# Shaping a Minibinder for a Rhizobium DUF1476 Protein

A phenylalanine near the end of a helix, just ahead of a loop of three glycines, is the landmark of this site on a DUF1476 family protein from Rhizobium. Alongside it runs the target's N-terminal helix, which mixes charged and hydrophobic side chains.

Target sequence, possibly one domain of the protein: MADLGDRKKAMEDQYFQDAERSIKLKSRMDKLLAQWIAGLIGRDDVAGYGAEITDARFKGGGDAGVLSKTISDLQAAGQNVSEQDVAAKMSEFLVEAAGQP

Starting minibinder, 94 residues: MKKKKFSKKFRYSLFRELKEYAKKDFPDVDYDYGLFIIFMFAYYFLKEKEKEGFPSEKAVKKAAIKKYKKNKKDLGENLKFYASYHFYEDYDVD

Co-folded model of the target and the binder:
Amino acid sequence: MADLGDRKKAMEDQYFQDAERSIKLKSRMDKLLAQWIAGLIGRDDVAGYGAEITDARFKGGGDAGVLSKTISDLQAAGQNVSEQDVAAKMSEFLVEAAGQP
Amino acid sequence: MKKKKFSKKFRYSLFRELKEYAKKDFPDVDYDYGLFIIFMFAYYFLKEKEKEGFPSEKAVKKAAIKKYKKNKKDLGENLKFYASYHFYEDYDVD
Repeated sequence: MADLGDRKKAMEDQYFQDAERSIKLKSRMDKLLAQWIAGLIGRDDVAGYGAEITDARFKGGGDAGVLSKTISDLQAAGQNVSEQDVAAKMSEFLVEAAGQP
Repeated sequence: MKKKKFSKKFRYSLFRELKEYAKKDFPDVDYDYGLFIIFMFAYYFLKEKEKEGFPSEKAVKKAAIKKYKKNKKDLGENLKFYASYHFYEDYDVD
């Protein structure tokens, strides 16, 4: 009986660890993306821009919300960067984030 | 001044409590996929508190649950979205 409760808790902790790893990866990707976009749109407060990207992730359905926000910001700044280009950079940053220690 | 970080034990205790609240609040959702948004909410909330400083872990947990309850309508809509599309499974690099 206590053995089943311990195994359930261990499985649940592994699930949390896996979820947390995925969230860390997305967080790192968002930071790299924020650095790149902020530079293109002339935003000096990179950390503040990163917070806006995180907010878009929560409100806009994850990666889709981030993509929509960054495209809108690029367009507002007169940058000719396509949705395909931003999505490709997000994939590139995800690989880079996965290589971080 | 050293940055204080939350232990794995504390972070997972919060994830577990929020999981139980979400199950009660949104019983019709496939929780294996939809809970990602709840854990992401908790993860970012804790990261913010690590930066700001905090009076105690107990106070942080109470604040996180209070913020969940205040925002649960929006979190519930996103929870249903992620459960329906399995969106975040494709980014697991295991």

In the starting model, binder helix 1 faced target Glu12, Asp13, Phe16 and Glu20, while helix 2 reached across target Ile23 to the landmark, Phe58. Nothing was measured in a laboratory: the structures were computed, and each effect was judged from the predicted interface. Each trial made one mutation in the template, the best design up to that point.

## Helix 2 and the preceding loop

Trial 1 made Y44T in helix 2, where binder Tyr44 rested against target Phe58. Against the target, the Y44T form was predicted to perform far worse than the template. The variant could not be placed reliably, so its contacts were unknown. Threonine was probably too short to replace the aromatic ring.

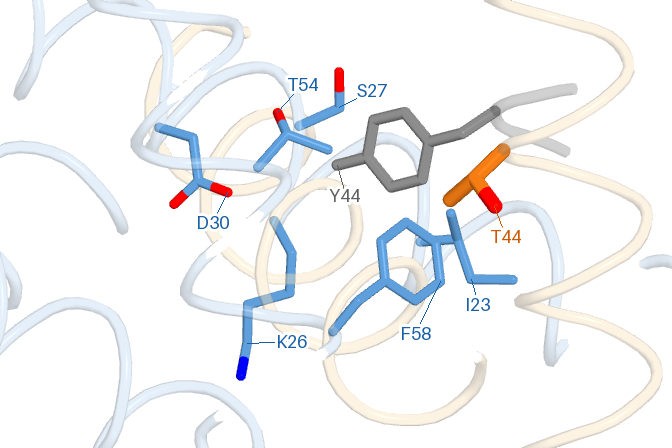
Y44T laid onto the earlier design's pose, with the old side chain gray, the new one orange, and target residues including Ser27, Thr54 and Phe58 blue. The close-ups each come from a single predicted structure, whose polar contacts are dashed; some don't hold up in repeat predictions, and the text doesn't count them.

Trial 2 reversed a loop charge with D32K, where binder Asp32 only grazed target Tyr15. The predicted outcome for engagement of the target was an improvement, and D32K entered the template. Lys32 made no lasting target contact, the pose shifted, and binder Arg16 stopped packing against target Glu12. A positive charge may suit the acidic stretch of the target helix, but the contacts did not explain the gain.

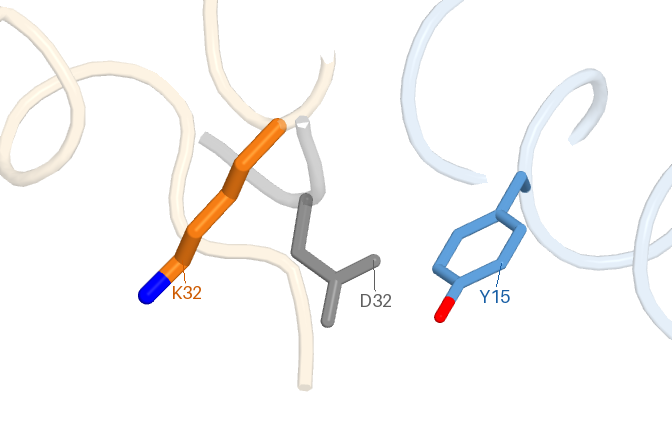
D32K beside target Tyr15.

## The aromatic contacts of helices 1 and 2

Trial 3 introduced Y12H in helix 1, where binder Tyr12 lay against target Asp13, Phe16 and Gln17. The variant showed a loss in predicted affinity and was set aside. His12 touched target Phe16 and hydrogen-bonded to target Glu20, while binder Tyr43 lost its packing against that glutamate. The smaller ring covered less of the helix, and the hydrogen bond apparently did not compensate.

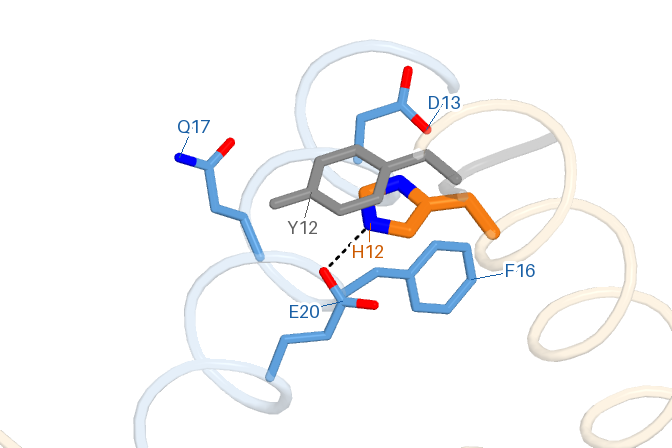
Y12H with target Asp13, Phe16, Gln17 and Glu20.

Trial 4 made Y44I at the binder tyrosine that now contacted target Ser27, Thr54 and Phe58. The computed verdict was detrimental, so tyrosine stayed. Ile44 still reached Thr54 and Phe58 in a shifted pose. Binder Met40 gained contact with target Lys26 and Ser27, and binder Asn78 hydrogen-bonded to the backbone of target Gly61, which binder Tyr82 no longer touched. Both substitutions at position 44 suggested that a long aromatic side chain fitted better than a short, branched one.

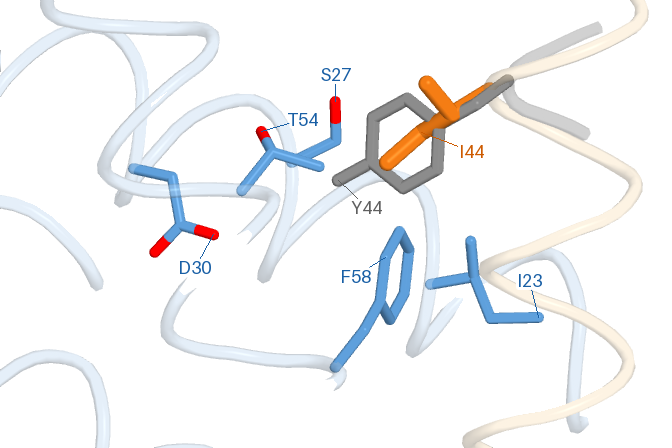
Y44I among target Ile23, Ser27, Asp30, Thr54 and Phe58.

## The charged face of helix 1

In trial 5, R11Y replaced binder Arg11, which formed a salt bridge with target Glu20. This form was predicted to perform far worse than the template, and no dependable pose emerged. Tyrosine can donate a hydrogen bond but carries no positive charge, so loss of the ion pair was the likely cause.

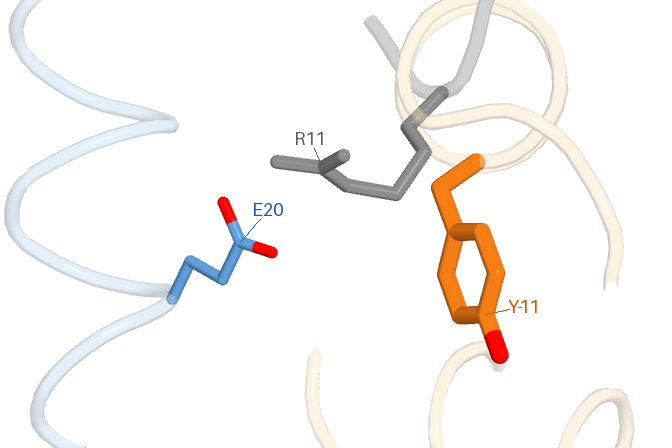
R11Y opposite target Glu20.

Trial 6 made R16F. Binder Arg16 lay against target Lys9 and Phe16 and formed salt bridges with target Glu12 and Asp13. The modelled outcome for target engagement was a large loss, and arginine was retained. The variant's placement was uncertain. A phenyl ring could offer packing, but presumably nothing to replace the pairing with the carboxylates.

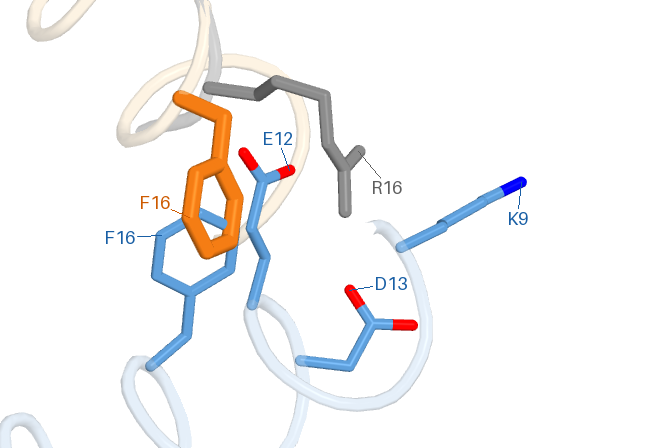
R16F laid onto the earlier design's pose, with target Lys9, Glu12, Asp13 and Phe16.

## Around the edges of the hydrophobic patch

Trial 7 added a hydroxyl group with F36Y in helix 2, where binder Phe36 touched target Ala19, Ser22 and Ile23. The variant showed a gain in predicted affinity, making D32K+F36Y the template. Tyr36 still packed against Ser22 and Ile23, and it added hydrogen bonds to Ser22 and the backbone of Ile23. The gain plausibly came from keeping the ring while reaching polar groups beside it.

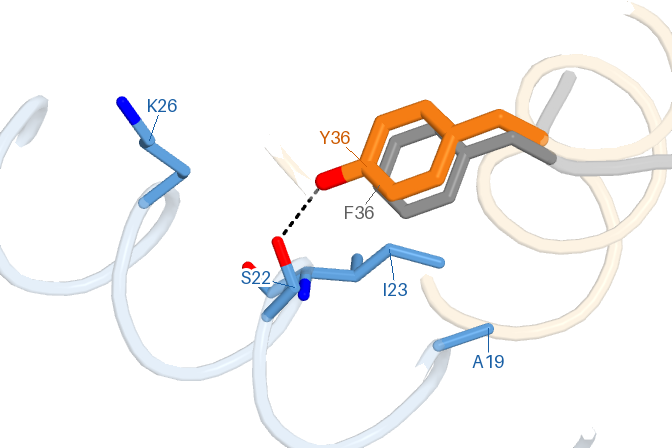
F36Y with target Ala19, Ser22, Ile23 and Lys26.

Trial 8 introduced K8N in helix 1, where binder Lys8 just brushed target Gln17. The computed verdict was strongly detrimental, and the mutation was dropped. No reliable pose was found, a result that so slight a contact did not explain. Lysine's charge or its greater helix propensity may have mattered.

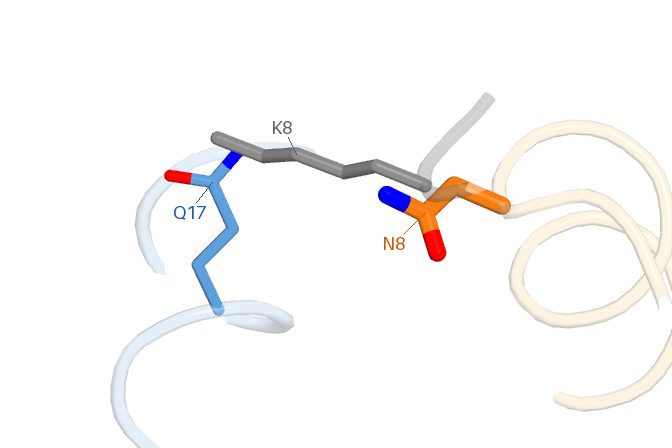
K8N near target Gln17.

Trial 9 made E89I in helix 3. Binder Glu89 touched target Lys26 and Asp63, which put it close to the aspartate's like charge. Against the target, the E89I form was predicted to perform far worse than the template. Ile89 held no consistent target contact. Binder Asn78 gained a hydrogen bond to the backbone of target Phe58, but binder Tyr12 lost its bond to target Glu20, and binder Arg16 no longer packed against target Lys9. Any relief of repulsion was apparently outweighed.

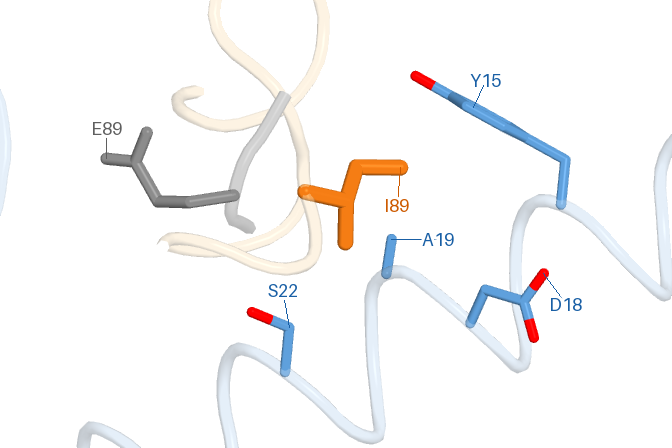
E89I with the old binder laid onto the new pose, showing target Tyr15, Asp18, Ala19 and Ser22.

In trial 10, I37F enlarged binder Ile37, a helix 2 residue nestled against target Phe58. The predicted outcome for engagement was a loss, so isoleucine remained. Phe37 scarcely reached Phe58, binder Tyr36 lost its hydrogen bonds, and binder Phe81 lost contact with target Gly60. The bulkier ring probably fitted poorly and disturbed its neighbours.

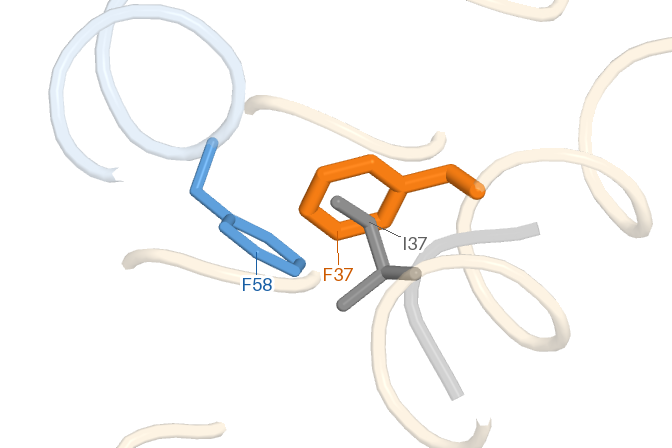
I37F beside target Phe58.

Trial 11 made L35Q in helix 2, where binder Leu35 had only a glancing contact with target Tyr15. The variant showed a large loss in predicted affinity and was discarded. It had no trustworthy pose, and the contacts offered little explanation. Leucine may instead have supported the binder's own fold.

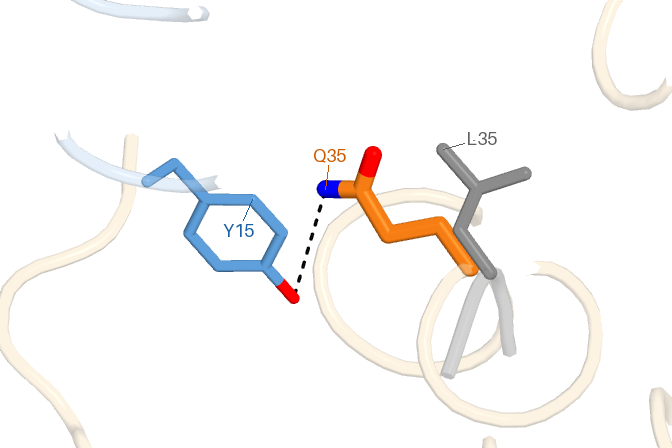
L35Q near target Tyr15.

## The target's Glu12 and Asp13 pair

Trial 12 made R16K, exchanging one basic residue for another. Binder Arg16 now packed against target Lys9, Glu12 and Phe16, with salt bridges to Glu12 and Asp13. The computed verdict was strongly detrimental, leaving the template unchanged. The complex could not be modelled with confidence. Positive charge alone seemed insufficient, perhaps because arginine's broad guanidinium group spans neighbouring carboxylates more readily than lysine's amine.

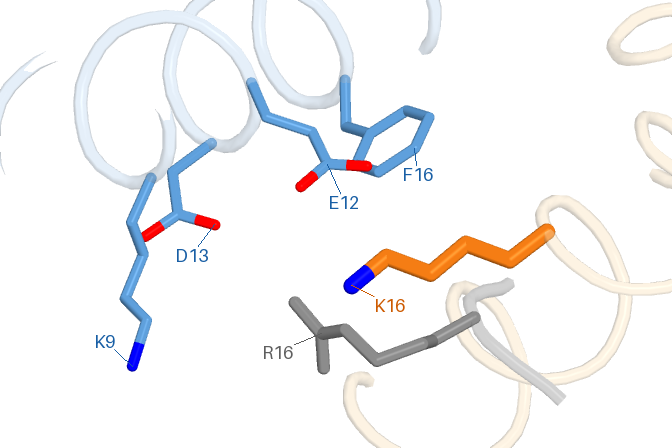
R16K with target Lys9, Glu12, Asp13 and Phe16.

Trial 13 made R16D, replacing the same salt-bridging arginine with a short, acidic residue. This form was predicted to perform far worse than the template, again without a credible pose. Repulsion from target Glu12 and Asp13 may have contributed, but the three substitutions together pointed to a need for both the charge and the shape of arginine.

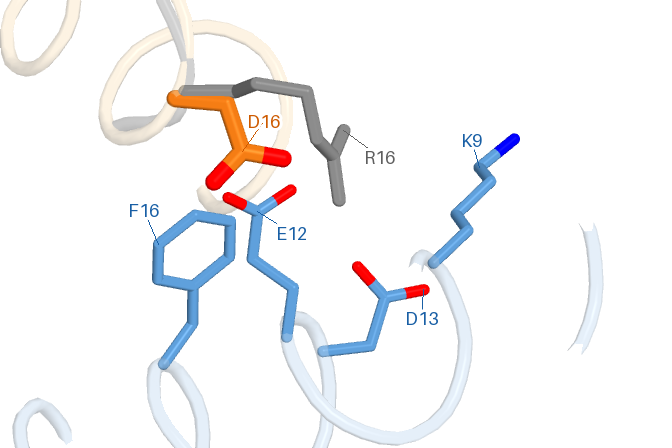
R16D laid onto the earlier design's pose, with target Lys9, Glu12, Asp13 and Phe16.

## Target Phe58 and the glycine loop

Trial 14 introduced F81N in helix 3, where binder Phe81 lay over target Gly60 and Gly61. The modelled outcome for engagement was an improvement, and the template became D32K+F36Y+F81N. Asn81 hydrogen-bonded to the backbone of target Lys59. Elsewhere, binder Lys19 gained packing against target Phe16, and binder Glu89 was no longer close to target Asp63. A glycine-rich segment exposes its backbone, which may have suited a small amide better than a hydrophobic ring.

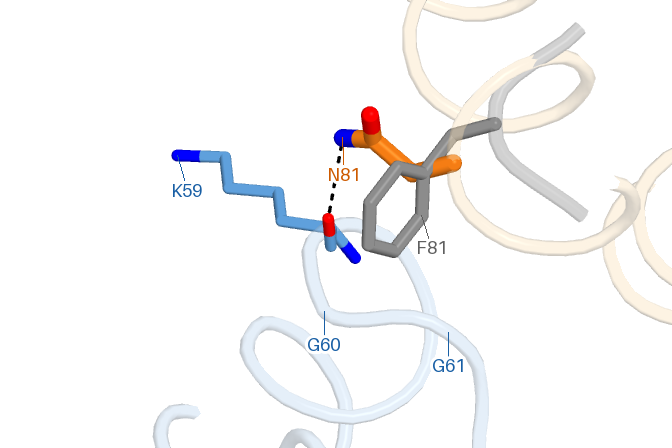
F81N with target Lys59, Gly60 and Gly61.

Trial 15 made M40S in helix 2, where binder Met40 spanned target Ile23, Arg57 and Phe58. The variant showed a large loss in predicted affinity, so methionine stayed. Ser40 touched only Phe58. Binder Tyr43 gained contact with target Glu20, but the preceding changes at binder Lys19 and Glu89 were reversed. Small, polar serine probably left a gap where methionine had bridged two target helices.

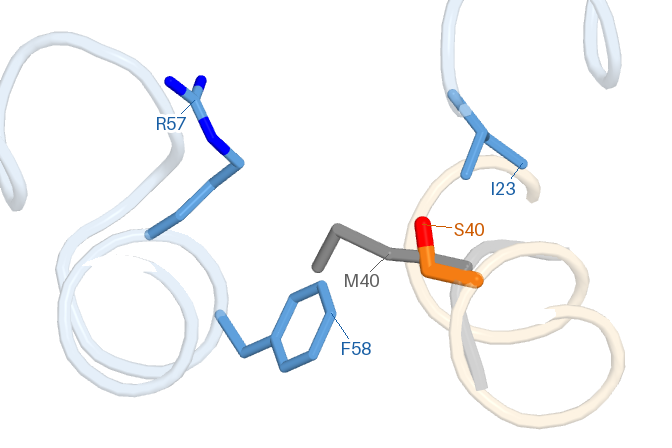
M40S among target Ile23, Arg57 and Phe58.

In trial 16, N78L replaced binder Asn78 in helix 3, which rested against target Phe58 and Lys59. The computed verdict was strongly detrimental, and the mutation was not kept. Leu78 touched the same residues, but the pose shifted. Binder Arg16 lost packing against target Glu12, binder Ile37 parted from target Phe58, and binder Tyr44 lost a hydrogen bond to target Ser27. Accommodating leucine appeared to cost contacts across the interface.

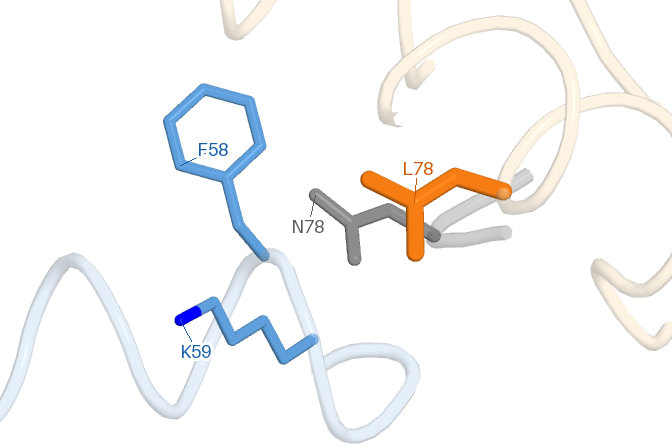
N78L beside target Phe58 and Lys59.

## The surface around target Phe16

Trial 17 made F15M in helix 1, where binder Phe15 packed against target Phe16 and Glu20. Against the target, the F15M form was predicted to perform worse than the template. Met15 retained only the Phe16 contact. Binder Leu35 gained packing against target Tyr15, but binder Tyr12 lost its hydrogen bond to target Glu20, and binder Lys19 left target Phe16. The flexible chain probably supported this cluster less well than a rigid ring.

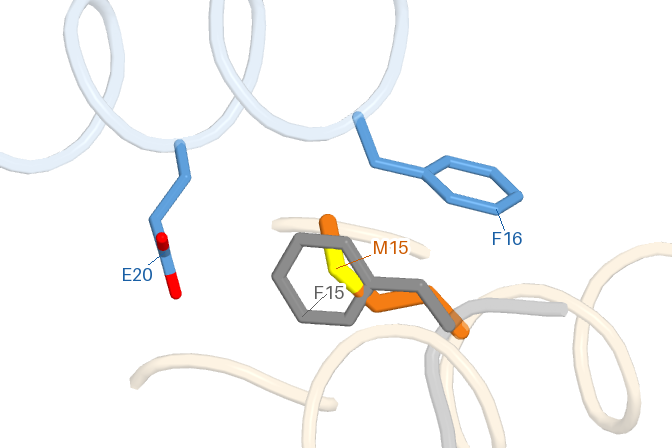
F15M with target Phe16 and Glu20.

## The interface as a whole

The best design was D32K+F36Y+F81N, which ranked far above the start and had a confidently predicted interface.

Final sequence: MKKKKFSKKFRYSLFRELKEYAKKDFPDVDYKYGLYIIFMFAYYFLKEKEKEGFPSEKAVKKAAIKKYKKNKKDLGENLKNYASYHFYEDYDVD

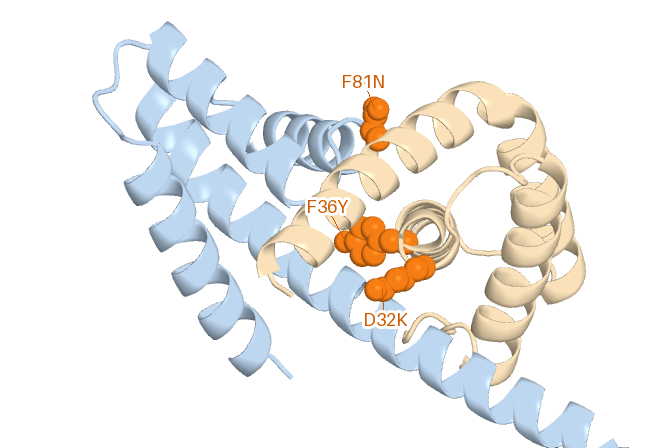
The final complex, with the target pale blue, the binder pale orange and the side chains changed by D32K+F36Y+F81N as orange spheres.

Along the target's N-terminal helix, the predictions favored arginine at binder positions 11 and 16, paired with target Glu20 and with target Glu12 and Asp13, respectively. Beside them, the rings of binder Tyr12 and Phe15 were preferred for covering target Phe16. Across target Ile23 and Phe58, the favored binder residues were the compact Ile37, the long Met40 and the aromatic Tyr44. Binder Phe39, Tyr43, Tyr82 and Tyr85 also contributed packing but were never varied.

At the edges, the predictions favored polar groups on the binder: asparagine at 78 and 81 near the glycine loop, lysine over aspartate at 32, and tyrosine at 36, although the final model retained only its packing against target Ile23. They argued against replacing either arginine, even with lysine at 16, shrinking the central hydrophobic side chains, or enlarging position 37. They also favored keeping binder Lys8, Leu35 and Glu89, since neither a faint contact nor a nearby like charge meant that a residue was free to change.